The target surface covered by this binder is mostly helical, with nonpolar side chains among charged ones and loops alongside. It belongs to a STAS/SEC14 domain-containing protein from the bacterial candidate phyla.

Target sequence: MAGISFFEHKGKKILYEDYSESTPAQLPGLLAEAKKIITSRPKGSVLALVNISKTKYDRAAVAAMKDFVKDNTPYIKASAIIGMEGITEVVFKGVVAFTGRKNLVVFNDEEKAKDYLAALE

Starting binder, a 76-residue minibinder with three helices: MKLKFSAQNFPLIPLTMFIAIDEIEESGIKDEEERRKKIRELLRKVLKLVKEYFKKNGYSDEEFEELRDEMLEFFE

Backbone model:
């Protein structure tokens, strides 16, 4: 189920980053795969659907995610995140509001997330 | 039944904070003390949100303090 692949939705090419149910040991490899794909694309071009349902982390995985986010940011047009839980969603929304970043949005419905990404520009 | 709070049960809090810290570091602020001040402000806001959530959902002060300490360990 975890995997990194493109799919098409309403005429738009969307990168599906499926980290769902990943263990901490699996995450660095998945992130490296996603980074390779993302950084091969034009800057500001990638529409990403990111599934983090039931993903598990350790210190090494969190460190890998930190570097992953930093390296990929110039290539991302927008990210729609699904699978975020209660308190994490509350914290995420508060943190994003603090930074003013607008191209990183949380949804609790996969189809709404896809529609959001496809409707951009 | 409420989940026991730990970084393993709420893994995206550290990641969310890293995203915001990266934004602060890339913001063009060159004064190290000013960046540290913004990071402390971010941490304060996050801990306030977590504490309010815990209080609203019937978690104890001890449960909040365990999560807080675990979060701080992620940031050294």
């Amino acid at each position: 189920m975890a995997g990194i692949s493109f799919f098409e939705h309403k005429g738009k090419k969307i990168l599906y980053e499926d980290y769902s149910e990943s263990t901490p040991a699996q995450l660095p490899g998945l992130l490296a795969e996603a980074k390779k794909i993302i950084t091969s694309r034009p800057k500001g071009s990638v529409l990403a659907l990111v599934n983090i349902s039931k993903t598990k982390y350790d210190r090494a995985a969190v460190a890998a995610m930190k570097d992953f986010v930093k390296d990929n940011t110039p290539y991302i047009k927008a990210s729609a995140i699904i699978g975020m839980e209660g308190i994490t969603e509350v914290v995420f929304k508060g943190v994003v509001a603090f930074t003013g970043r607008k191209n990183l949005v949380v949804f609790n419905d996969e189809e709404k997330a896809k529609d959001y990404l496809a409707a951009l520009e | 039944m409420k989940l026991k709070f730990s970084a393993q049960n709420f893994p995206l809090i550290p990641l969310t904070m890293f995203i915001a810290i990266d934004e602060i570091e890339e913001s063009g602020i060159k004064d190290e003390e000013e960046r540290r001040k913004k990071i402390r402000e971010l941490l304060r806001k996050v801990l306030k949100l977590v504490k309010e959530y815990f209080k609203k959902n019937g978690y104890s002060d001890e449960e909040f303090e365990e999560l807080r300490d675990e979060m701080l360990e992620f940031f050294e």

All structures and binding effects here come from computation, not measurement. Initially, the binder's first helix runs across the target from Tyr57 to Arg101, its second lies against target Ile87, Val91 and Phe98, and its third reaches target Arg59 and Val62. Each variant adds mutations to the running best, beginning with the starting binder.

Would the E23I variant outcompete the running best for the target?

Result: Yes, plausibly; it is predicted to bind better and is kept. In the first helix, Glu23 lies against target Thr99 and forms a salt bridge with target Arg101. Isoleucine gives up the charge pairing but packs against both, suggesting that nonpolar contact can more than replace this particular bridge.

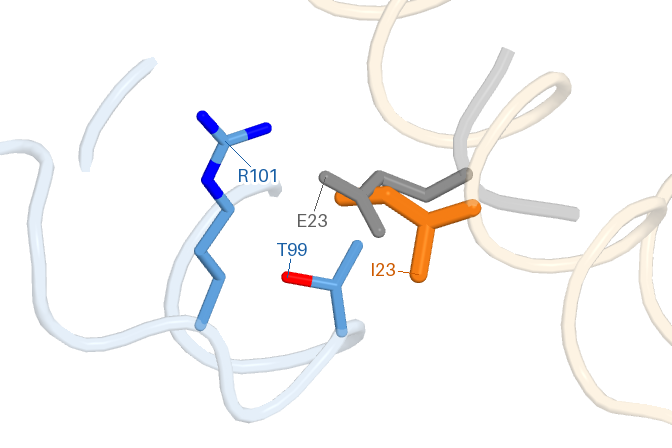
E23I beside target Thr99 and Arg101, with the old side chain gray, the new one orange and target residues blue. The close-ups each come from a single predicted structure, whose polar contacts are dashed; the discussion ignores those that don't recur across predictions.

Does the T16I/E26D variant gain or lose affinity?

Result: It gains predicted affinity and becomes the running best. Thr16, in the first helix, touches target Phe92; isoleucine reaches target Val95 too. Replacing a hydroxyl with hydrocarbon probably suits this greasy patch. Residue 26 has no steady contact before or after, though its contribution cannot be separated.

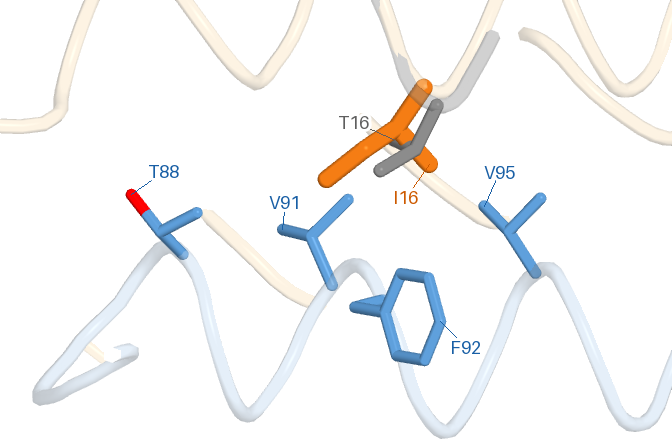
T16I among target Thr88, Val91, Phe92 and Val95.

Imagine a binder that differs from the running best only by L15Q/L49M. How would its affinity compare?

Result: Lower, by prediction, so it is dropped. First-helix Leu15 rests on target Met65 and Lys66, whereas glutamine places a polar amide against target Met65 and Val69, probably a poor match. In the second helix, residue 49 shifts from target Val90 to Gly94, and several nearby contacts disappear.

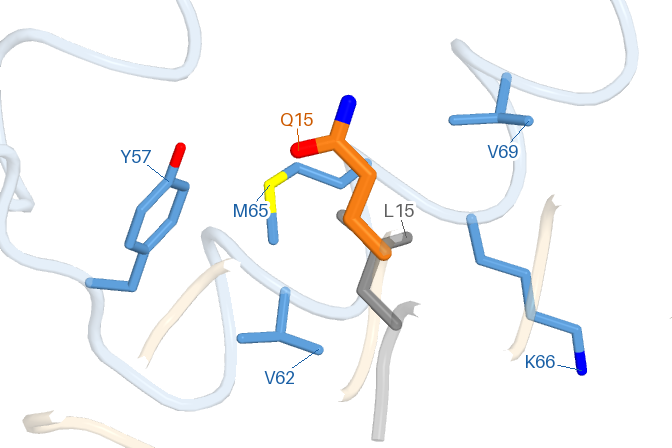
L15Q near target Val62, Met65, Lys66 and Val69.

Would E41K/L42Y outcompete the running best?

Result: No, it is predicted to lose by a wide margin and is discarded. In the second helix, Glu41 and Leu42 both touch target Phe98, and Leu42 also meets target Val95. The variant has no reliably modelled placement. Tyrosine may be too bulky here, but the charge reversal could also matter.

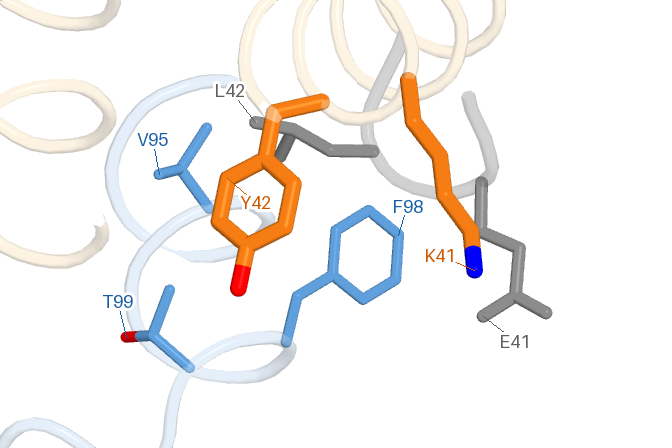
E41K/L42Y near target Val95, Phe98 and Thr99.

Is affinity gained or lost with V50E/E73N/F74Q?

Result: Much predicted affinity is lost, and the running best stands. Second-helix Val50 normally touches target Ile87. In the third helix, Glu73 pairs with target Arg59, while Phe74 covers that arginine and target Val62. No dependable binding arrangement emerges for the variant, perhaps because two hydrophobic side chains turn polar together.

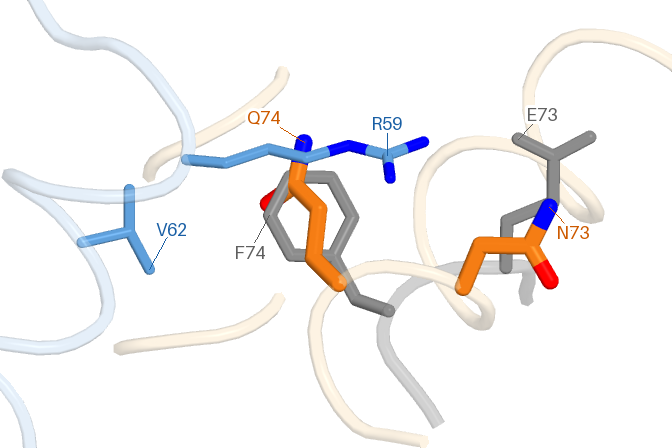
E73N/F74Q near target Arg59 and Val62.

Suppose the only changes are P11A/L67F/E73G. How does affinity compare?

Result: Predicted affinity is comparable, and the mutations are not kept. First-helix Ala11 touches target Tyr57 as proline does, and third-helix residue 67 makes no steady contact either way. Gly73 gives up the salt bridge to target Arg59, so that bridge appears dispensable, although opposing effects could cancel.

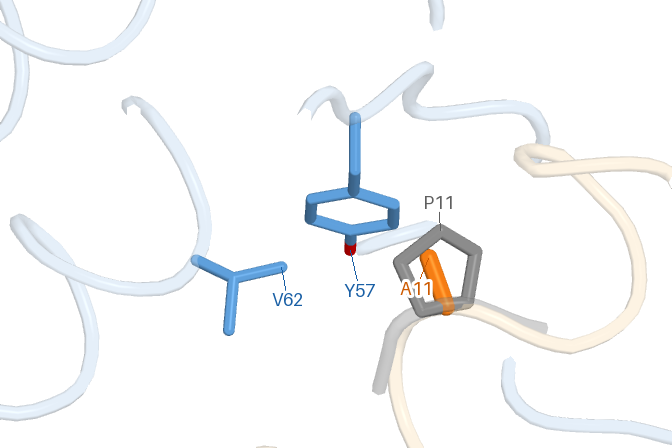
P11A beside target Tyr57 and Val62.

Could L42Q/F74Y outcompete the running best?

Result: No, it is expected to lose and is set aside. Gln42 only grazes target Val95 and Phe98, where leucine packs, and neighboring second-helix contacts fall away. Tyr74 retains phenylalanine's contacts with target Arg59 and Val62. Lost hydrophobic packing at 42 therefore seems the likelier cause.

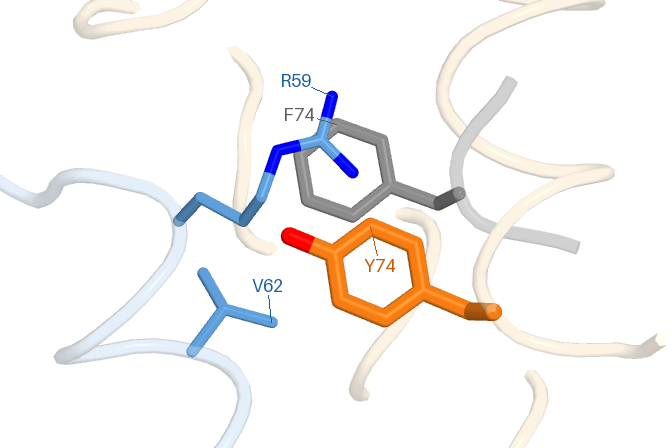
F74Y against target Arg59 and Val62.

Does L12Q/Y53F gain or lose affinity?

Result: It loses predicted affinity and is dropped. First-helix Leu12 sits against target Tyr57 and Thr88. Glutamine keeps the threonine contact but leaves the tyrosine, hydrogen bonding to the backbone of target Ile52. That bond may not repay the cost of burying an amide. Second-helix residue 53 stays on target Gly86 and Ile87.

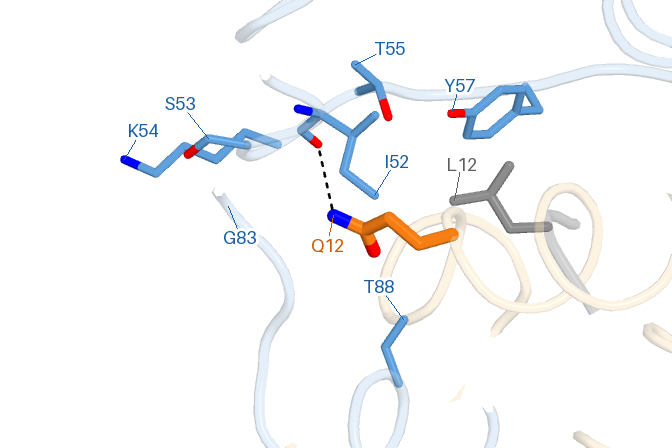
L12Q among target Ile52, Thr55, Tyr57 and Thr88.

Picture the running best with I13V/I16Q. How would its affinity compare?

Result: Far lower in the prediction, so neither mutation stays. These first-helix isoleucines cover target Ile87 and Val91 (from 13) and Phe92 and Val95 (from 16). In the variant the binder shifts, Val13 merely brushes target Val62, and Gln16 finds no steady partner. Shrinking one side chain and making the other polar probably removes a central anchor.

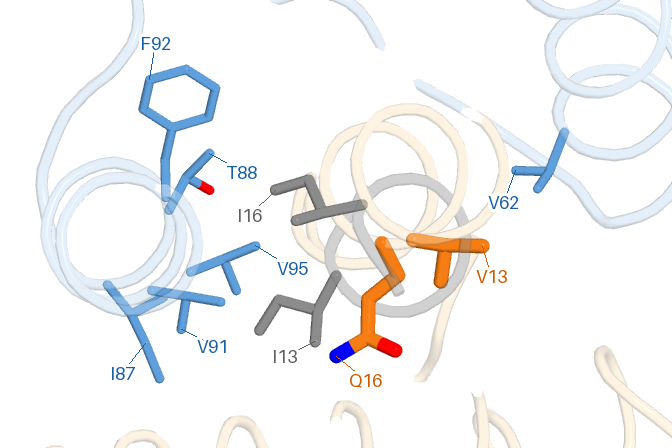
I13V/I16Q with target Val62, Ile87, Val91, Phe92 and Val95.

Would P11L/E41Q/Y53E outcompete the running best?

Result: Yes, it is predicted to win, and all three mutations are carried forward. Leu11 extends proline's contact with target Tyr57 to Asp58 and Val62, plausibly filling more space. Gln41 stays on target Phe98, while Glu53 keeps target Ile87 and trades Gly86 for Val90. No one mutation can be credited.

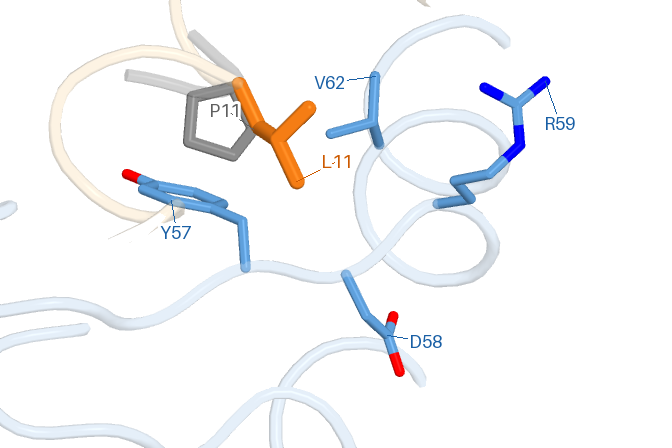
P11L beside target Tyr57, Asp58, Arg59 and Val62.

Does L67F gain or lose affinity?

Result: It gains predicted affinity and is kept. Neither side chain at this third-helix position touches the target steadily, so contacts do not explain the gain. The larger ring might improve packing within the binder.

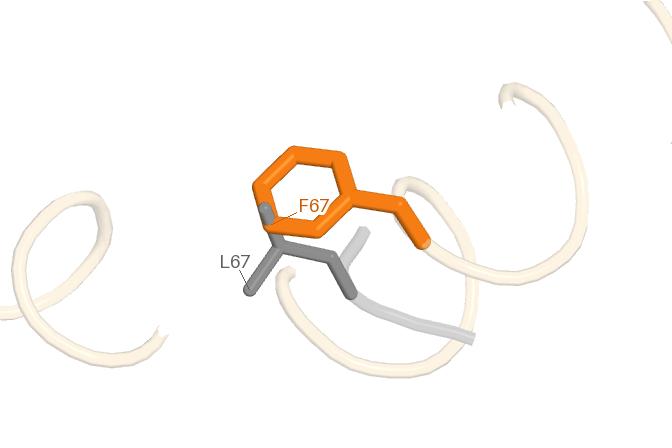
L67F, with no target residue close enough to draw.

Imagine adding L11N/L12F/I19W. How would affinity compare?

Result: Predicted affinity is much lower, and the variant is discarded. Along the first helix, Asn11 keeps target Tyr57 but loses Asp58. Phe12 adds target Ile52 to leucine's contacts, and Trp19 reaches beyond target Val69 to Ile81, Phe92 and Leu104. More contact need not mean a better fit: the rings may crowd the interface, or Leu11 may be missed.

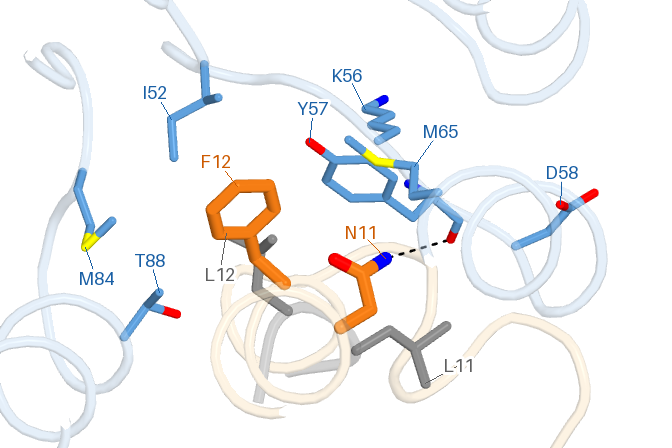
L11N/L12F near target Ile52, Tyr57, Asp58, Met84 and Thr88.

Would E73R outcompete the running best?

Result: Plausibly not; they are predicted to be evenly matched, and Glu73 stays. By now this glutamate only skims target Arg59, as does the replacement arginine. Such a loose contact probably makes charge unimportant.

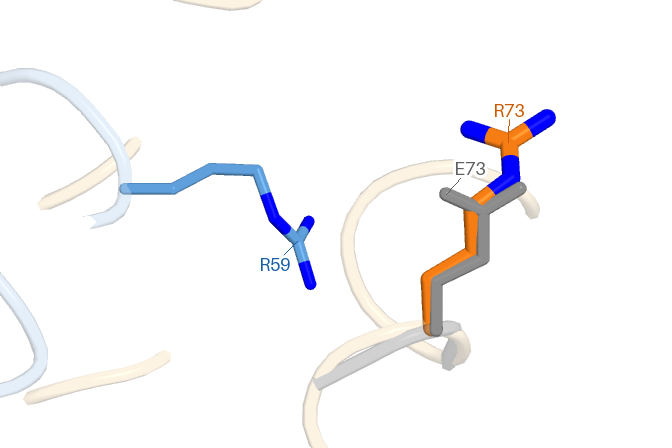
E73R near target Arg59.

Is affinity gained or lost with L3V?

Result: Neither; predicted affinity is about unchanged, and Leu3 remains. It lies in the binder's opening loop, where neither leucine nor the smaller valine holds a target contact.

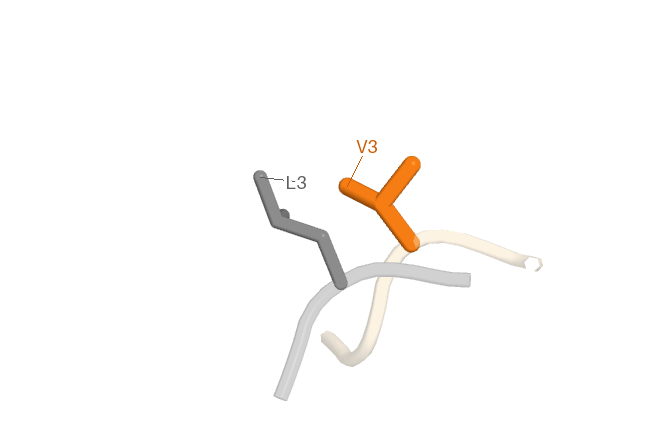
L3V, with no target residue within drawing range.

Suppose the binder differs only by F10L/F18A/I23D. How does its affinity compare?

Result: Roughly the same, by prediction, so the running best stands. In the first helix, the smaller Leu10 and Ala18 still touch target Ile87 and Lys66, respectively. Asp23 leaves target Thr99 but forms a salt bridge with Arg101. Gains and losses may offset each other.

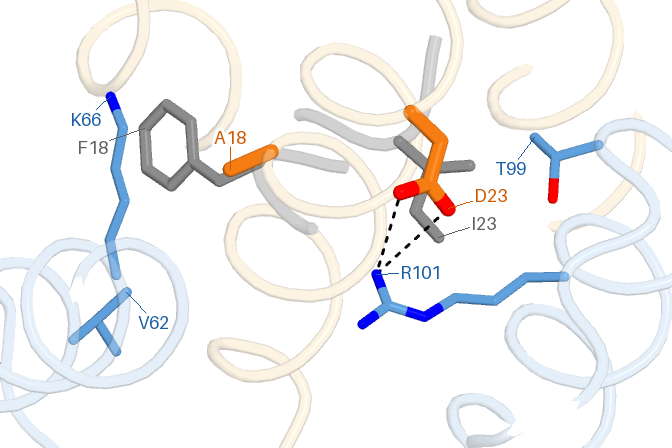
F18A/I23D with target Val62, Lys66, Thr99 and Arg101.

Would I23D/K45L outcompete the running best?

Result: Yes, it is predicted to bind better and takes over. Asp23 again pairs with target Arg101. Second-helix Lys45 touches target Gly94 and Phe98; leucine keeps only Phe98, but offers that ring an uncharged, nonpolar partner. Either mutation, or both, could account for the gain.

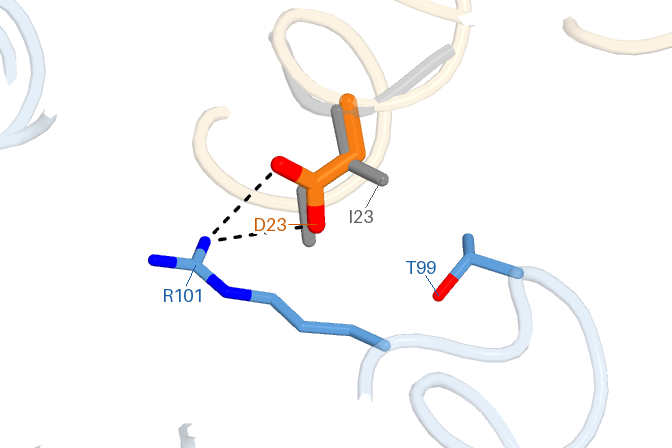
I23D beside target Thr99 and Arg101.

Does L15I/F18T/K38R gain or lose affinity?

Result: It loses predicted affinity and is not kept. Ile15 retains target Met65 and adds Val62, Thr18 stays on target Lys66, and second-helix Arg38 stays on target Phe98. The contacts offer no clear explanation, though isoleucine and threonine branch close to the backbone and may suit the first helix less well.

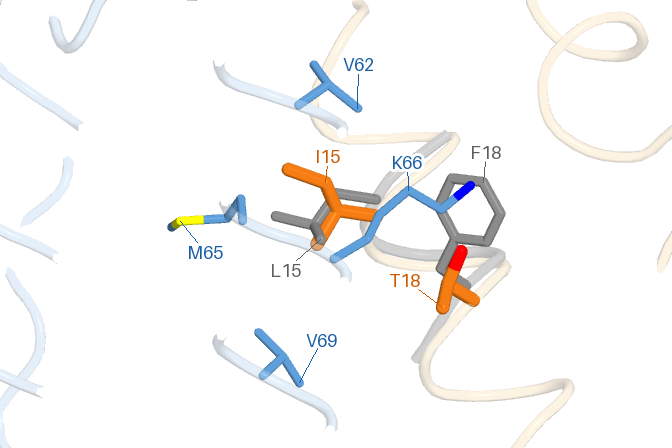
L15I/F18T near target Val62, Met65, Lys66 and Val69.

Imagine the running best with P14V/A20G/S60T. How would its affinity compare?

Result: Higher, as modelled, and the mutations are kept. Before and after, first-helix residue 14 just grazes target Val62, residue 20 just grazes target Val95 and Thr99, and loop residue 60 has no steady contact. The effect may be indirect: removing proline could relax the helix, and binder Gln8 now hydrogen bonds to the backbone of target Tyr57.

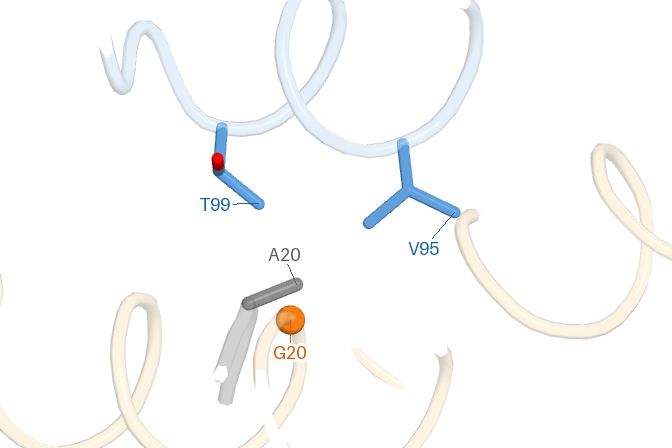
A20G near target Val95 and Thr99.

This last variant is the overall best, predicted to bind far better than the start, with a confidently modelled interface. It carries P11L/P14V/T16I/A20G/E23D/E26D/E41Q/K45L/Y53E/S60T/L67F.

Final sequence: MKLKFSAQNFLLIVLIMFIGIDDIEDSGIKDEEERRKKIRQLLRLVLKLVKEEFKKNGYTDEEFEEFRDEMLEFFE

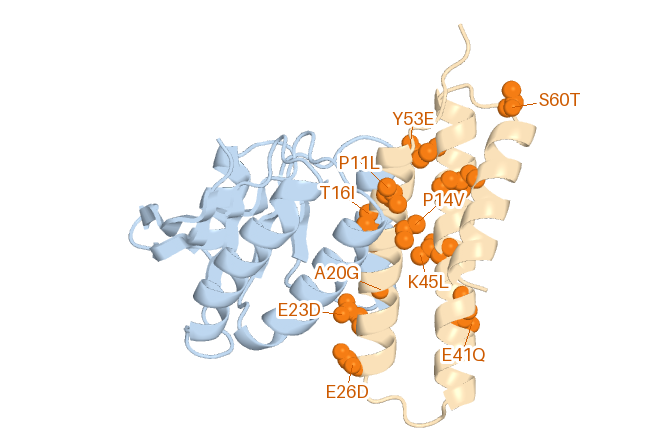
The whole final complex, with the target pale blue, the binder pale orange and side chains that differ from the start as orange spheres.

For this target, the predictions favor a first helix lined with aliphatic side chains: Leu11 and Leu12 around target Tyr57, Ile13 and Ile16 over target Thr88, Val91, Phe92 and Val95, Leu15 on target Met65, and Ile19 on target Val69. They also favor second-helix leucines at 42 and 45 against target Phe98.

Acidic side chains fit at the rim, where binder Asp22, Asp23 and Asp26 pair with target Lys66, Lys70 and Arg101, respectively, in the final model. Isoleucine also serves at 23, and charge at 73 seems to matter little. Phe67 is favored despite making no steady target contact.

The predictions discourage glutamine at binder positions 12, 15, 16 and 42, large rings at 12, 19 and 42, and stripping the hydrophobic side chains from 50 and 74. These warnings all come from combined mutations, so the overall preference for a snug, nonpolar center is firmer than the verdict on any single position.